# Editing a minibinder against a universal stress protein

The target is a universal stress protein from Cystobacterineae.

Target sequence: MIHSVLIPVDLLPNSERVVERTALLPLAATAKVTLLHVVPKLGLRRAGQHVEEDALKALKTLGRKLARALPRKAELTTVVKTGTPHVEITRHARSLKPELIVMGRVGSRAFRELFIGSTAERIIRQALLPVLVVRLPARGPYQQPLFALEDDPAAQEVLAFGLQMIPEPRPPLALVHAYDPPLQGLVYPSLSPETLMEHRRHYHQQAIHRMATLLSIAQLSGRIPGLEEASWKHYVRYGSPRMVIPKTVTQRDADLLVLGTQGRSGVAHAFLGTVAGDVLREVPCDVLVVPPRHTPKGRTRKLRRANR

Starting binder: MTREEMRKEAKRLARKILYAQDHGEDVDLFDAAKLLNLNIALEGSDDLVAQMDKMEKEIKEDE

A model of the two together, with the target as the first chain:
Amino acid sequence: MIHSVLIPVDLLPNSERVVERTALLPLAATAKVTLLHVVPKLGLRRAGQHVEEDALKALKTLGRKLARALPRKAELTTVVKTGTPHVEITRHARSLKPELIVMGRVGSRAFRELFIGSTAERIIRQALLPVLVVRLPARGPYQQPLFALEDDPAAQEVLAFGLQMIPEPRPPLALVHAYDPPLQGLVYPSLSPETLMEHRRHYHQQAIHRMATLLSIAQLSGRIPGLEEASWKHYVRYGSPRMVIPKTVTQRDADLLVLGTQGRSGVAHAFLGTVAGDVLREVPCDVLVVPPRHTPKGRTRKLRRANR
Amino acid sequence: MTREEMRKEAKRLARKILYAQDHGEDVDLFDAAKLLNLNIALEGSDDLVAQMDKMEKEIKEDE
Repeated sequence: MIHSVLIPVDLLPNSERVVERTALLPLAATAKVTLLHVVPKLGLRRAGQHVEEDALKALKTLGRKLARALPRKAELTTVVKTGTPHVEITRHARSLKPELIVMGRVGSRAFRELFIGSTAERIIRQALLPVLVVRLPARGPYQQPLFALEDDPAAQEVLAFGLQMIPEPRPPLALVHAYDPPLQGLVYPSLSPETLMEHRRHYHQQAIHRMATLLSIAQLSGRIPGLEEASWKHYVRYGSPRMVIPKTVTQRDADLLVLGTQGRSGVAHAFLGTVAGDVLREVPCDVLVVPPRHTPKGRTRKLRRANR
Repeated sequence: MTREEMRKEAKRLARKILYAQDHGEDVDLFDAAKLLNLNIALEGSDDLVAQMDKMEKEIKEDE
């Protein structure tokens, strides 16, 4: 059950899809839901207070639609901020510490070409919590979830949080793993067909071993309810993740793709890998991006005293 | 489950995985996870690749 959700919206027509999707998520009866809109700064042509009042009115209208679909004991808060969208959304997320951010994609592809990354990609890199990017009409619970599993720090949380997002009874699920041995078969034209076949079998077996290990750990943890009871289709495919994952999305007609970020490397802003960013921009379905589980730093007195 | 039952199940899973691999079919990753766990219980090893190589050789000798 999801207990706290932050929903940044741009108040364009696709904002209704974001709100409708949120209402279909497995929310706790007492879930705390925050609708947030960020009004951009309007240089010399500003109408600041009137724009914020208009934005709040539109946001409350969207909020009433959401409130009708929420559990009766859920709390809905509407918030308007002025500033840069990804900065204010990340700042608000750090204050609220929601379990999930649910948002739409930024504008058209034309506007995306003007930025290094989309607003969603920047939030994913900075928020360090699960982000659901909504693209599809919210016509019901997800029916074709696809999990992109990689041998990285996020793998266990991809399984755990991804399954938590899919209410029981669960539909048939799919798992995709791409394995790409570096620059091998094409640079050795003298290799016999038999040798090339054994080379591919070897790397395929290694890929199976890595995935089997991850699934064994997930099973033995006991922290992922329904993992073994679900019906899974497995796609272990030769190729780069950038090519394999979108192809599998198309092949499965997936309505949800669950994928992880690269592992944490301290304070680096490259938390979201190039592959995940490319996939996020290209797939037509909803995308849940899951960071690694926060490893408890232990109970340090310095951290507790700093908060006093 | 007895050790003999575990060995029988491990051989069954290995044949199934090898068949899928050899025919370009999708391998069931929970089968592979179960085989890994059986190998740990039987041999104390988590080396699935070595286990599969050994079992493939045994299966070829039976053919």

All structures and effects of edits described here are computed predictions, not measurements.

## 1. L29→M, A32→E and A33→V

Binder L29 lies against target I208, M211, L215, H234 and V236, while A32 grazes target I208 and A212, and A33 meets target A212 and S216. With these edits, predicted affinity decreases sharply. The binder adopts a different pose, with M29 reaching target L175 and W232, and E32 hydrogen-bonding to target H234. A charge beside hydrophobic I208 may drive the shift, but no edit is isolated.

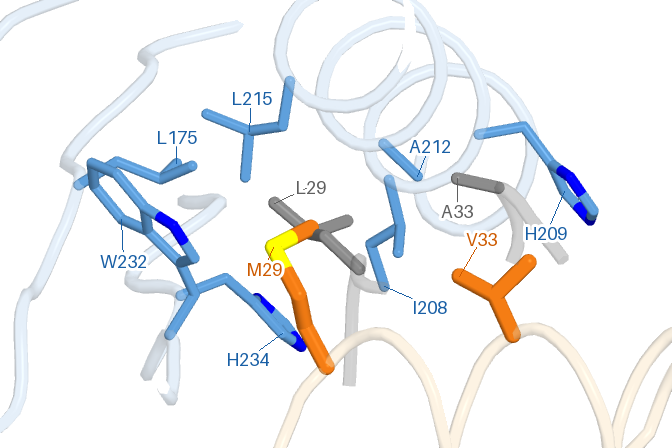
L29→M and A33→V (old side chains gray, new orange) near target L175, I208, A212 and W232 (blue). Here and below, any dashes link polar atoms that lie close in one sampled model; a bond that most other predictions lack is treated as absent in the text.

## 2. A33→V and D53→K

Binder A33 rests on target A212 and S216, and D53 only brushes target Q205. The modelled interface improves, and both edits are carried forward. V33 keeps alanine's partners and adds target L215, while K53 lightly touches target H202 and Q205. Valine probably fills the space better, though lysine may also contribute.

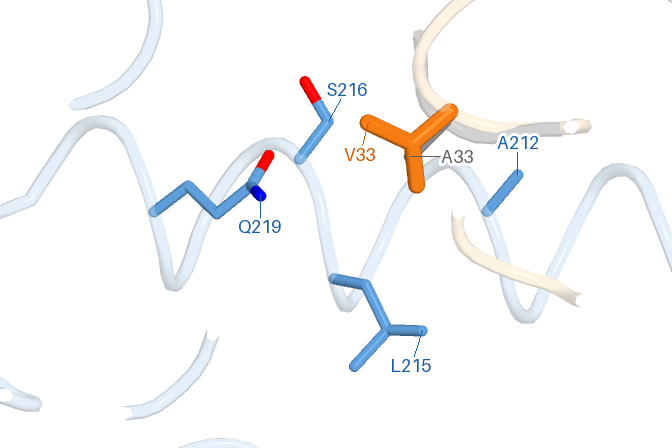
A33→V beside target A212, L215 and S216.

## 3. D28→Y and E56→Q

In the binder, loop residue D28 skims target H234, and E56 forms a salt bridge with target R201. This variant is predicted to bind far worse than the best design so far. It cannot be placed reliably, so its contacts are unknown. Losing the charge that pairs with R201 is one plausible cause.

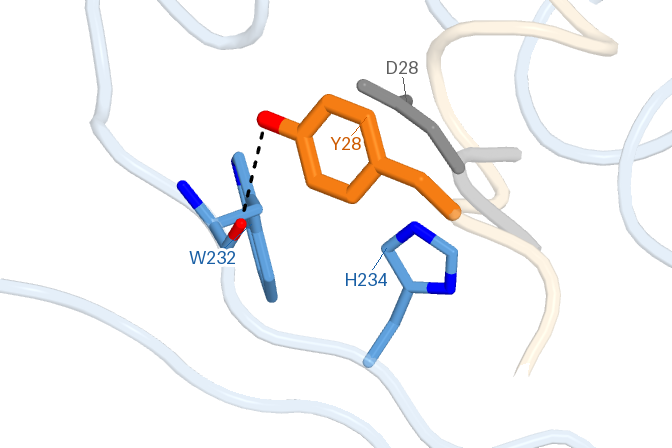
D28→Y with target W232 and H234.

## 4. D22→E, V33→L and L36→D

Binder D22 pairs with the charge of target R201, V33 covers target A212, L215 and S216, and L36 leans on target A212. The modelled interface deteriorates markedly. E22 has no stable partner, L33 retains only target S216, and D36 hydrogen-bonds to target H209. The salt bridge from binder D26 to target K233 also disappears. Keeping charge or hydrophobicity seems insufficient when side-chain length changes, although D36 could share the blame.

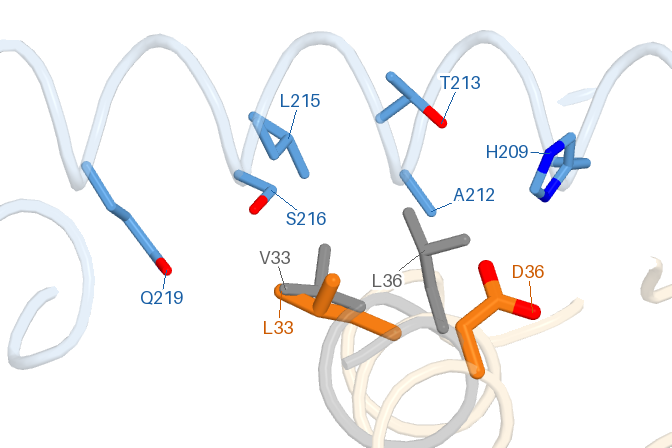
V33→L and L36→D along target H209, A212, L215 and S216.

## 5. L18→E, D26→I and L48→S

Binder L18 sits at the fringe of target R201 and Q205, D26 makes salt bridges with target K233 and R237, and L48 contacts target H209. Together the edits are predicted to be strongly deleterious, and no dependable pose emerges. Isoleucine cannot form salt bridges and serine offers little packing surface, either of which could explain the loss.

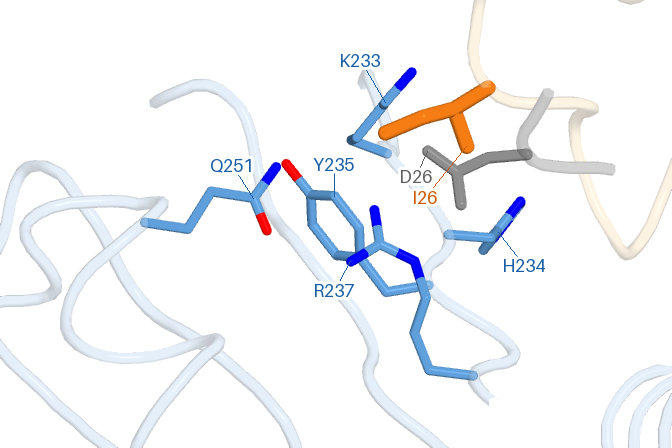
D26→I, superimposed on the earlier design's pose, near target K233, Y235 and R237.

## 6. N37→R, N39→S and A41→R

On the binder's second helix, N37 hydrogen-bonds to target S216, while N39 and A41 make no lasting target contact. Predicted affinity increases, making this the best design so far, with all three edits kept. R37 hydrogen-bonds to the side chain and backbone of target S216 and to target Q219, and binder D26 gains contact with target Y235. S39 and R41 remain off the interface, so arginine's longer reach at 37 is the likeliest explanation, though it is not tested alone.

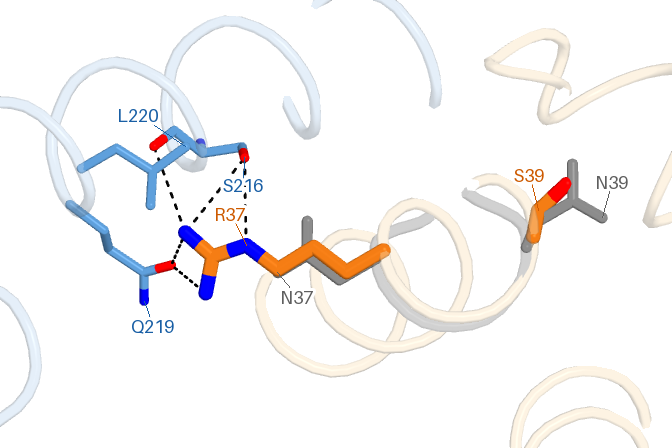
N37→R and N39→S with target S216, Q219 and L220.

## 7. D22→M, A32→I and E56→L

Binder D22 and E56 both form salt bridges with target R201, and A32 just reaches target I208 and A212. Predicted affinity decreases steeply, and the binder's placement becomes uncertain. Removing both acidic partners of R201 is probably costly, and isoleucine may be too bulky at 32.

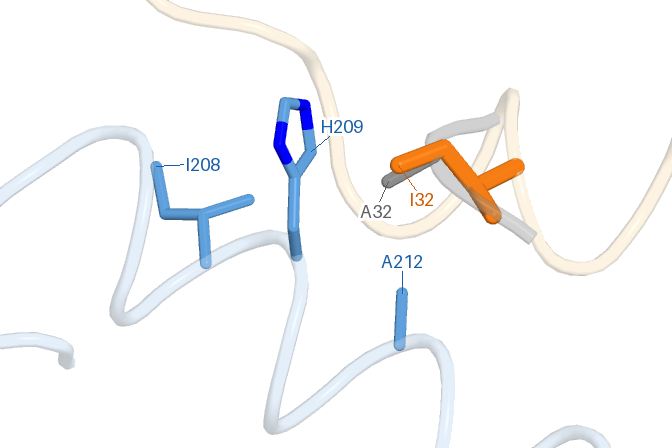
A32→I near target I208, H209 and A212.

## 8. L29→F, F30→L and A32→L

Binder L29 occupies the hydrophobic patch around target I208, M211 and L215, with A32 at its edge. Binder F30 nestles among target L215, Q219, L227, W232 and H234. The variant is predicted to bind much worse, with no trustworthy pose. All three positions stay hydrophobic, which suggests that this surface also selects for size and shape.

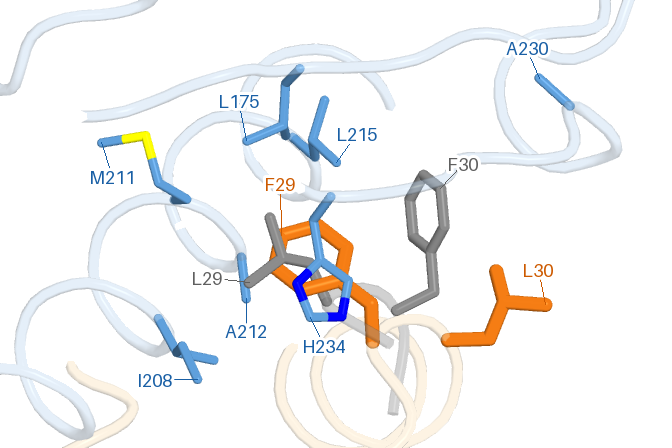
L29→F and F30→L with target I208, M211, L215 and H234.

## 9. L29→Y, R37→Y and V49→S

Binder L29 fills that same patch, R37 bonds to target S216 and Q219, and V49 sits against target Q205 and Q206. The modelled interface deteriorates severely, leaving the pose unresolved. Tyrosine may crowd position 29 or fail to replace arginine's hydrogen bonds, and serine may pack less well than valine.

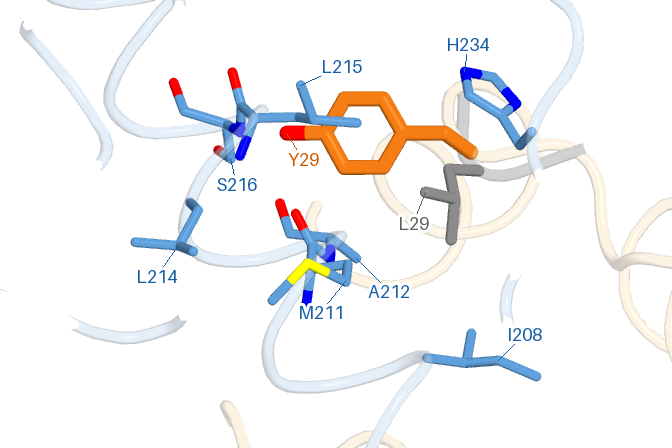
L29→Y, overlaid on the earlier design's pose, among target I208, M211, L215 and H234.

## 10. V49→T and M52→S

From the binder's third helix, V49 contacts target Q205 and Q206, and M52 also touches Q205. The pair of edits is predicted to be highly deleterious. No reliable structure shows why, but both reduce nonpolar surface, hinting that even these polar glutamines favor hydrophobic neighbors along their carbon chains.

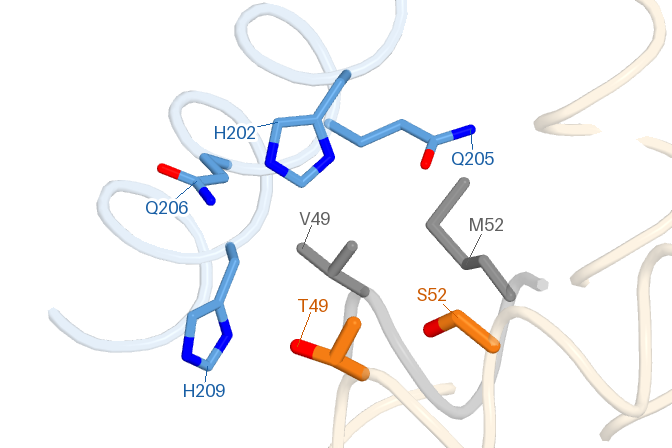
V49→T and M52→S, placed on the earlier design's pose, by target Q205 and Q206.

## 11. D28→Y, L29→I and V49→S

Binder D28 grazes target H234, L29 adds a backbone hydrogen bond with H234 to its hydrophobic contacts, and V49 meets target Q205 and Q206. Predicted affinity decreases greatly. Y28 lies against H234 and makes a backbone hydrogen bond with it, but I29 loses target V236 and S49 makes only faint contact. Binder Q21 also lets go of target R201. These losses appear to outweigh what tyrosine adds.

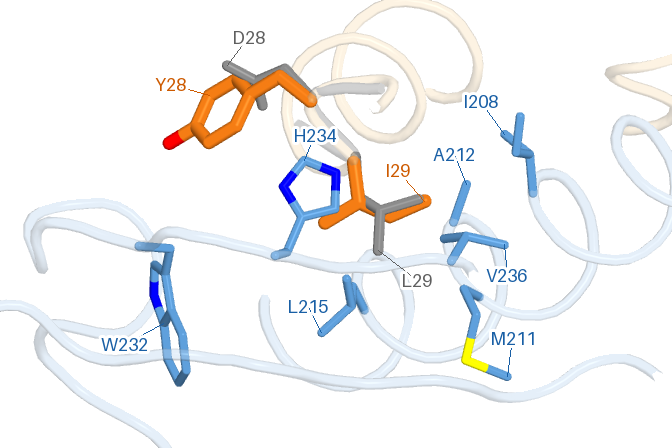
L29→I and D28→Y near target I208, H234 and V236.

## 12. L36→N and D46→A

In the best design so far, L36 only brushes target H209, A212 and T213, and D46 skims H209. This variant is predicted to bind worse. N36 hydrogen-bonds to H209 and A46 stays marginal, while binder Q21 loses target R201 and binder F30 loses target Q219. As with aspartate in variant 4, a polar residue at 36 may gain its bond at the expense of contacts elsewhere.

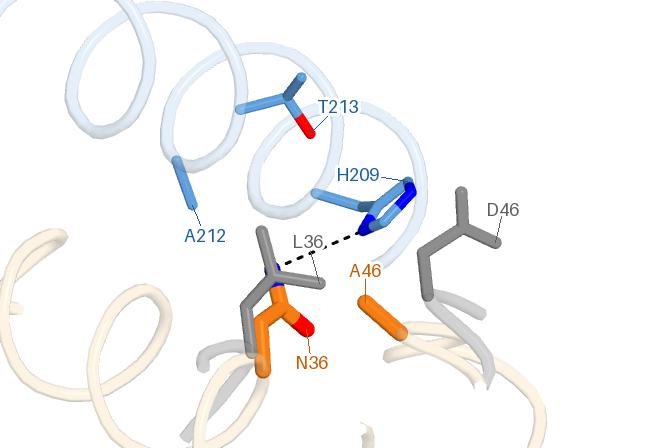
L36→N and D46→A with target H209, A212 and T213.

## 13. V33→A, R37→N and M52→I

Binder V33 touches target A212, L215 and S216, R37 bonds to target S216 and Q219, and M52 rests on target Q205. The modelled interface deteriorates. A33 no longer reaches L215, N37 keeps only the side-chain bond to S216, and I52 scarcely meets Q205. Shorter reach at any of these positions could be responsible.

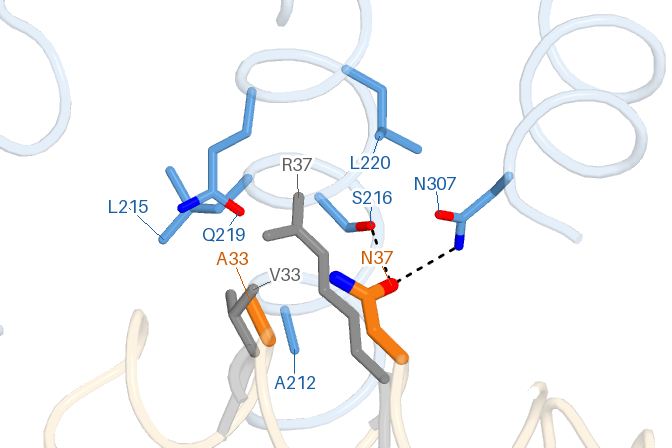
V33→A and R37→N beside target A212, L215, S216 and Q219.

## 14. V33→A and R37→N

Here binder M52 stays, while V33 and R37, whose partners include target L215 and Q219 respectively, revert to their starting residues. Predicted affinity decreases relative to the best design so far. The contacts with L215, Q219 and the S216 backbone again vanish from these positions. Since binder S39, R41 and K53 remain, at least one of V33 and R37 appears to matter in its own right.

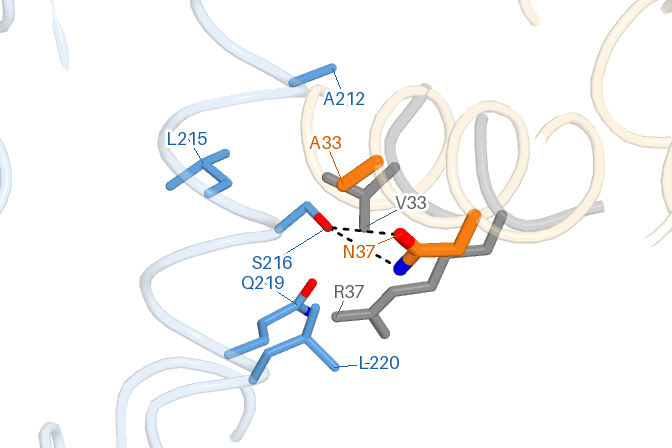
V33→A and R37→N with target L215, S216 and Q219.

## 15. D46→R and L48→Y

Binder D46 lightly touches target H209, and L48 lies against it. The edits are predicted to be deleterious. R46 remains peripheral and Y48 spans target I208 and H209, but binder Q21 loses its packing against target Q205. The larger ring may nudge the binder, though the contacts do not clearly explain the result.

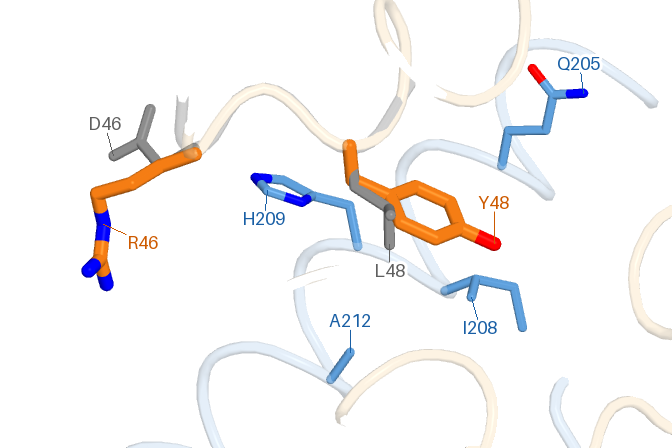
L48→Y and D46→R near target Q205, I208 and H209.

## The best design and what the target favors

Variant 6 is the best overall and is predicted to bind far better than the starting design. It carries A33→V, N37→R, N39→S, A41→R and D53→K.

Final binder: MTREEMRKEAKRLARKILYAQDHGEDVDLFDAVKLLRLSIRLEGSDDLVAQMKKMEKEIKEDE

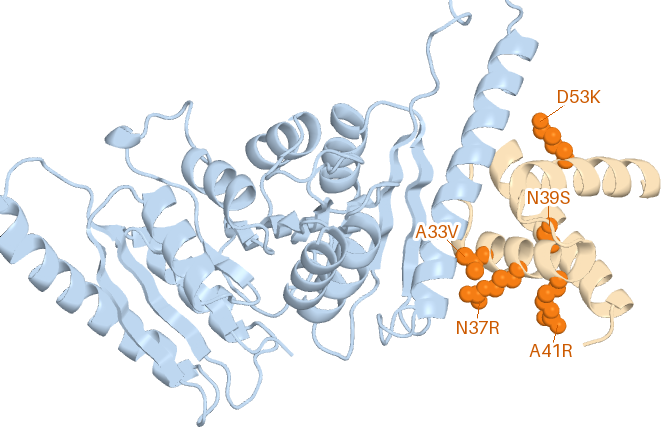
The final complex, with the target pale blue, the binder pale orange and side chains that differ from the start as orange spheres.

The predictions favor a closely fitted hydrophobic center on the binder's second helix: leucine at 29 against target I208, M211, L215 and V236, phenylalanine at 30 against target L227 and W232, and valine at 33 over target A212 and L215.

Around it, they favor acids at binder 22 and 56 for target R201, aspartate at 26 for target K233 and R237, and arginine at 37 for target S216 and Q219. In the final model, binder Q21 hydrogen-bonds to target R201, H204 and Q205, and binder K53 to target H202. The binder's nonpolar L48, V49 and M52 cover target Q205, Q206 and H209.

The predictions disfavor reshaping binder 29 and 30, enlarging 32, removing the salt-bridging acids, and placing polar residues at 36, 48, 49 or 52. Every variant combines edits, so each single-position preference remains an inference.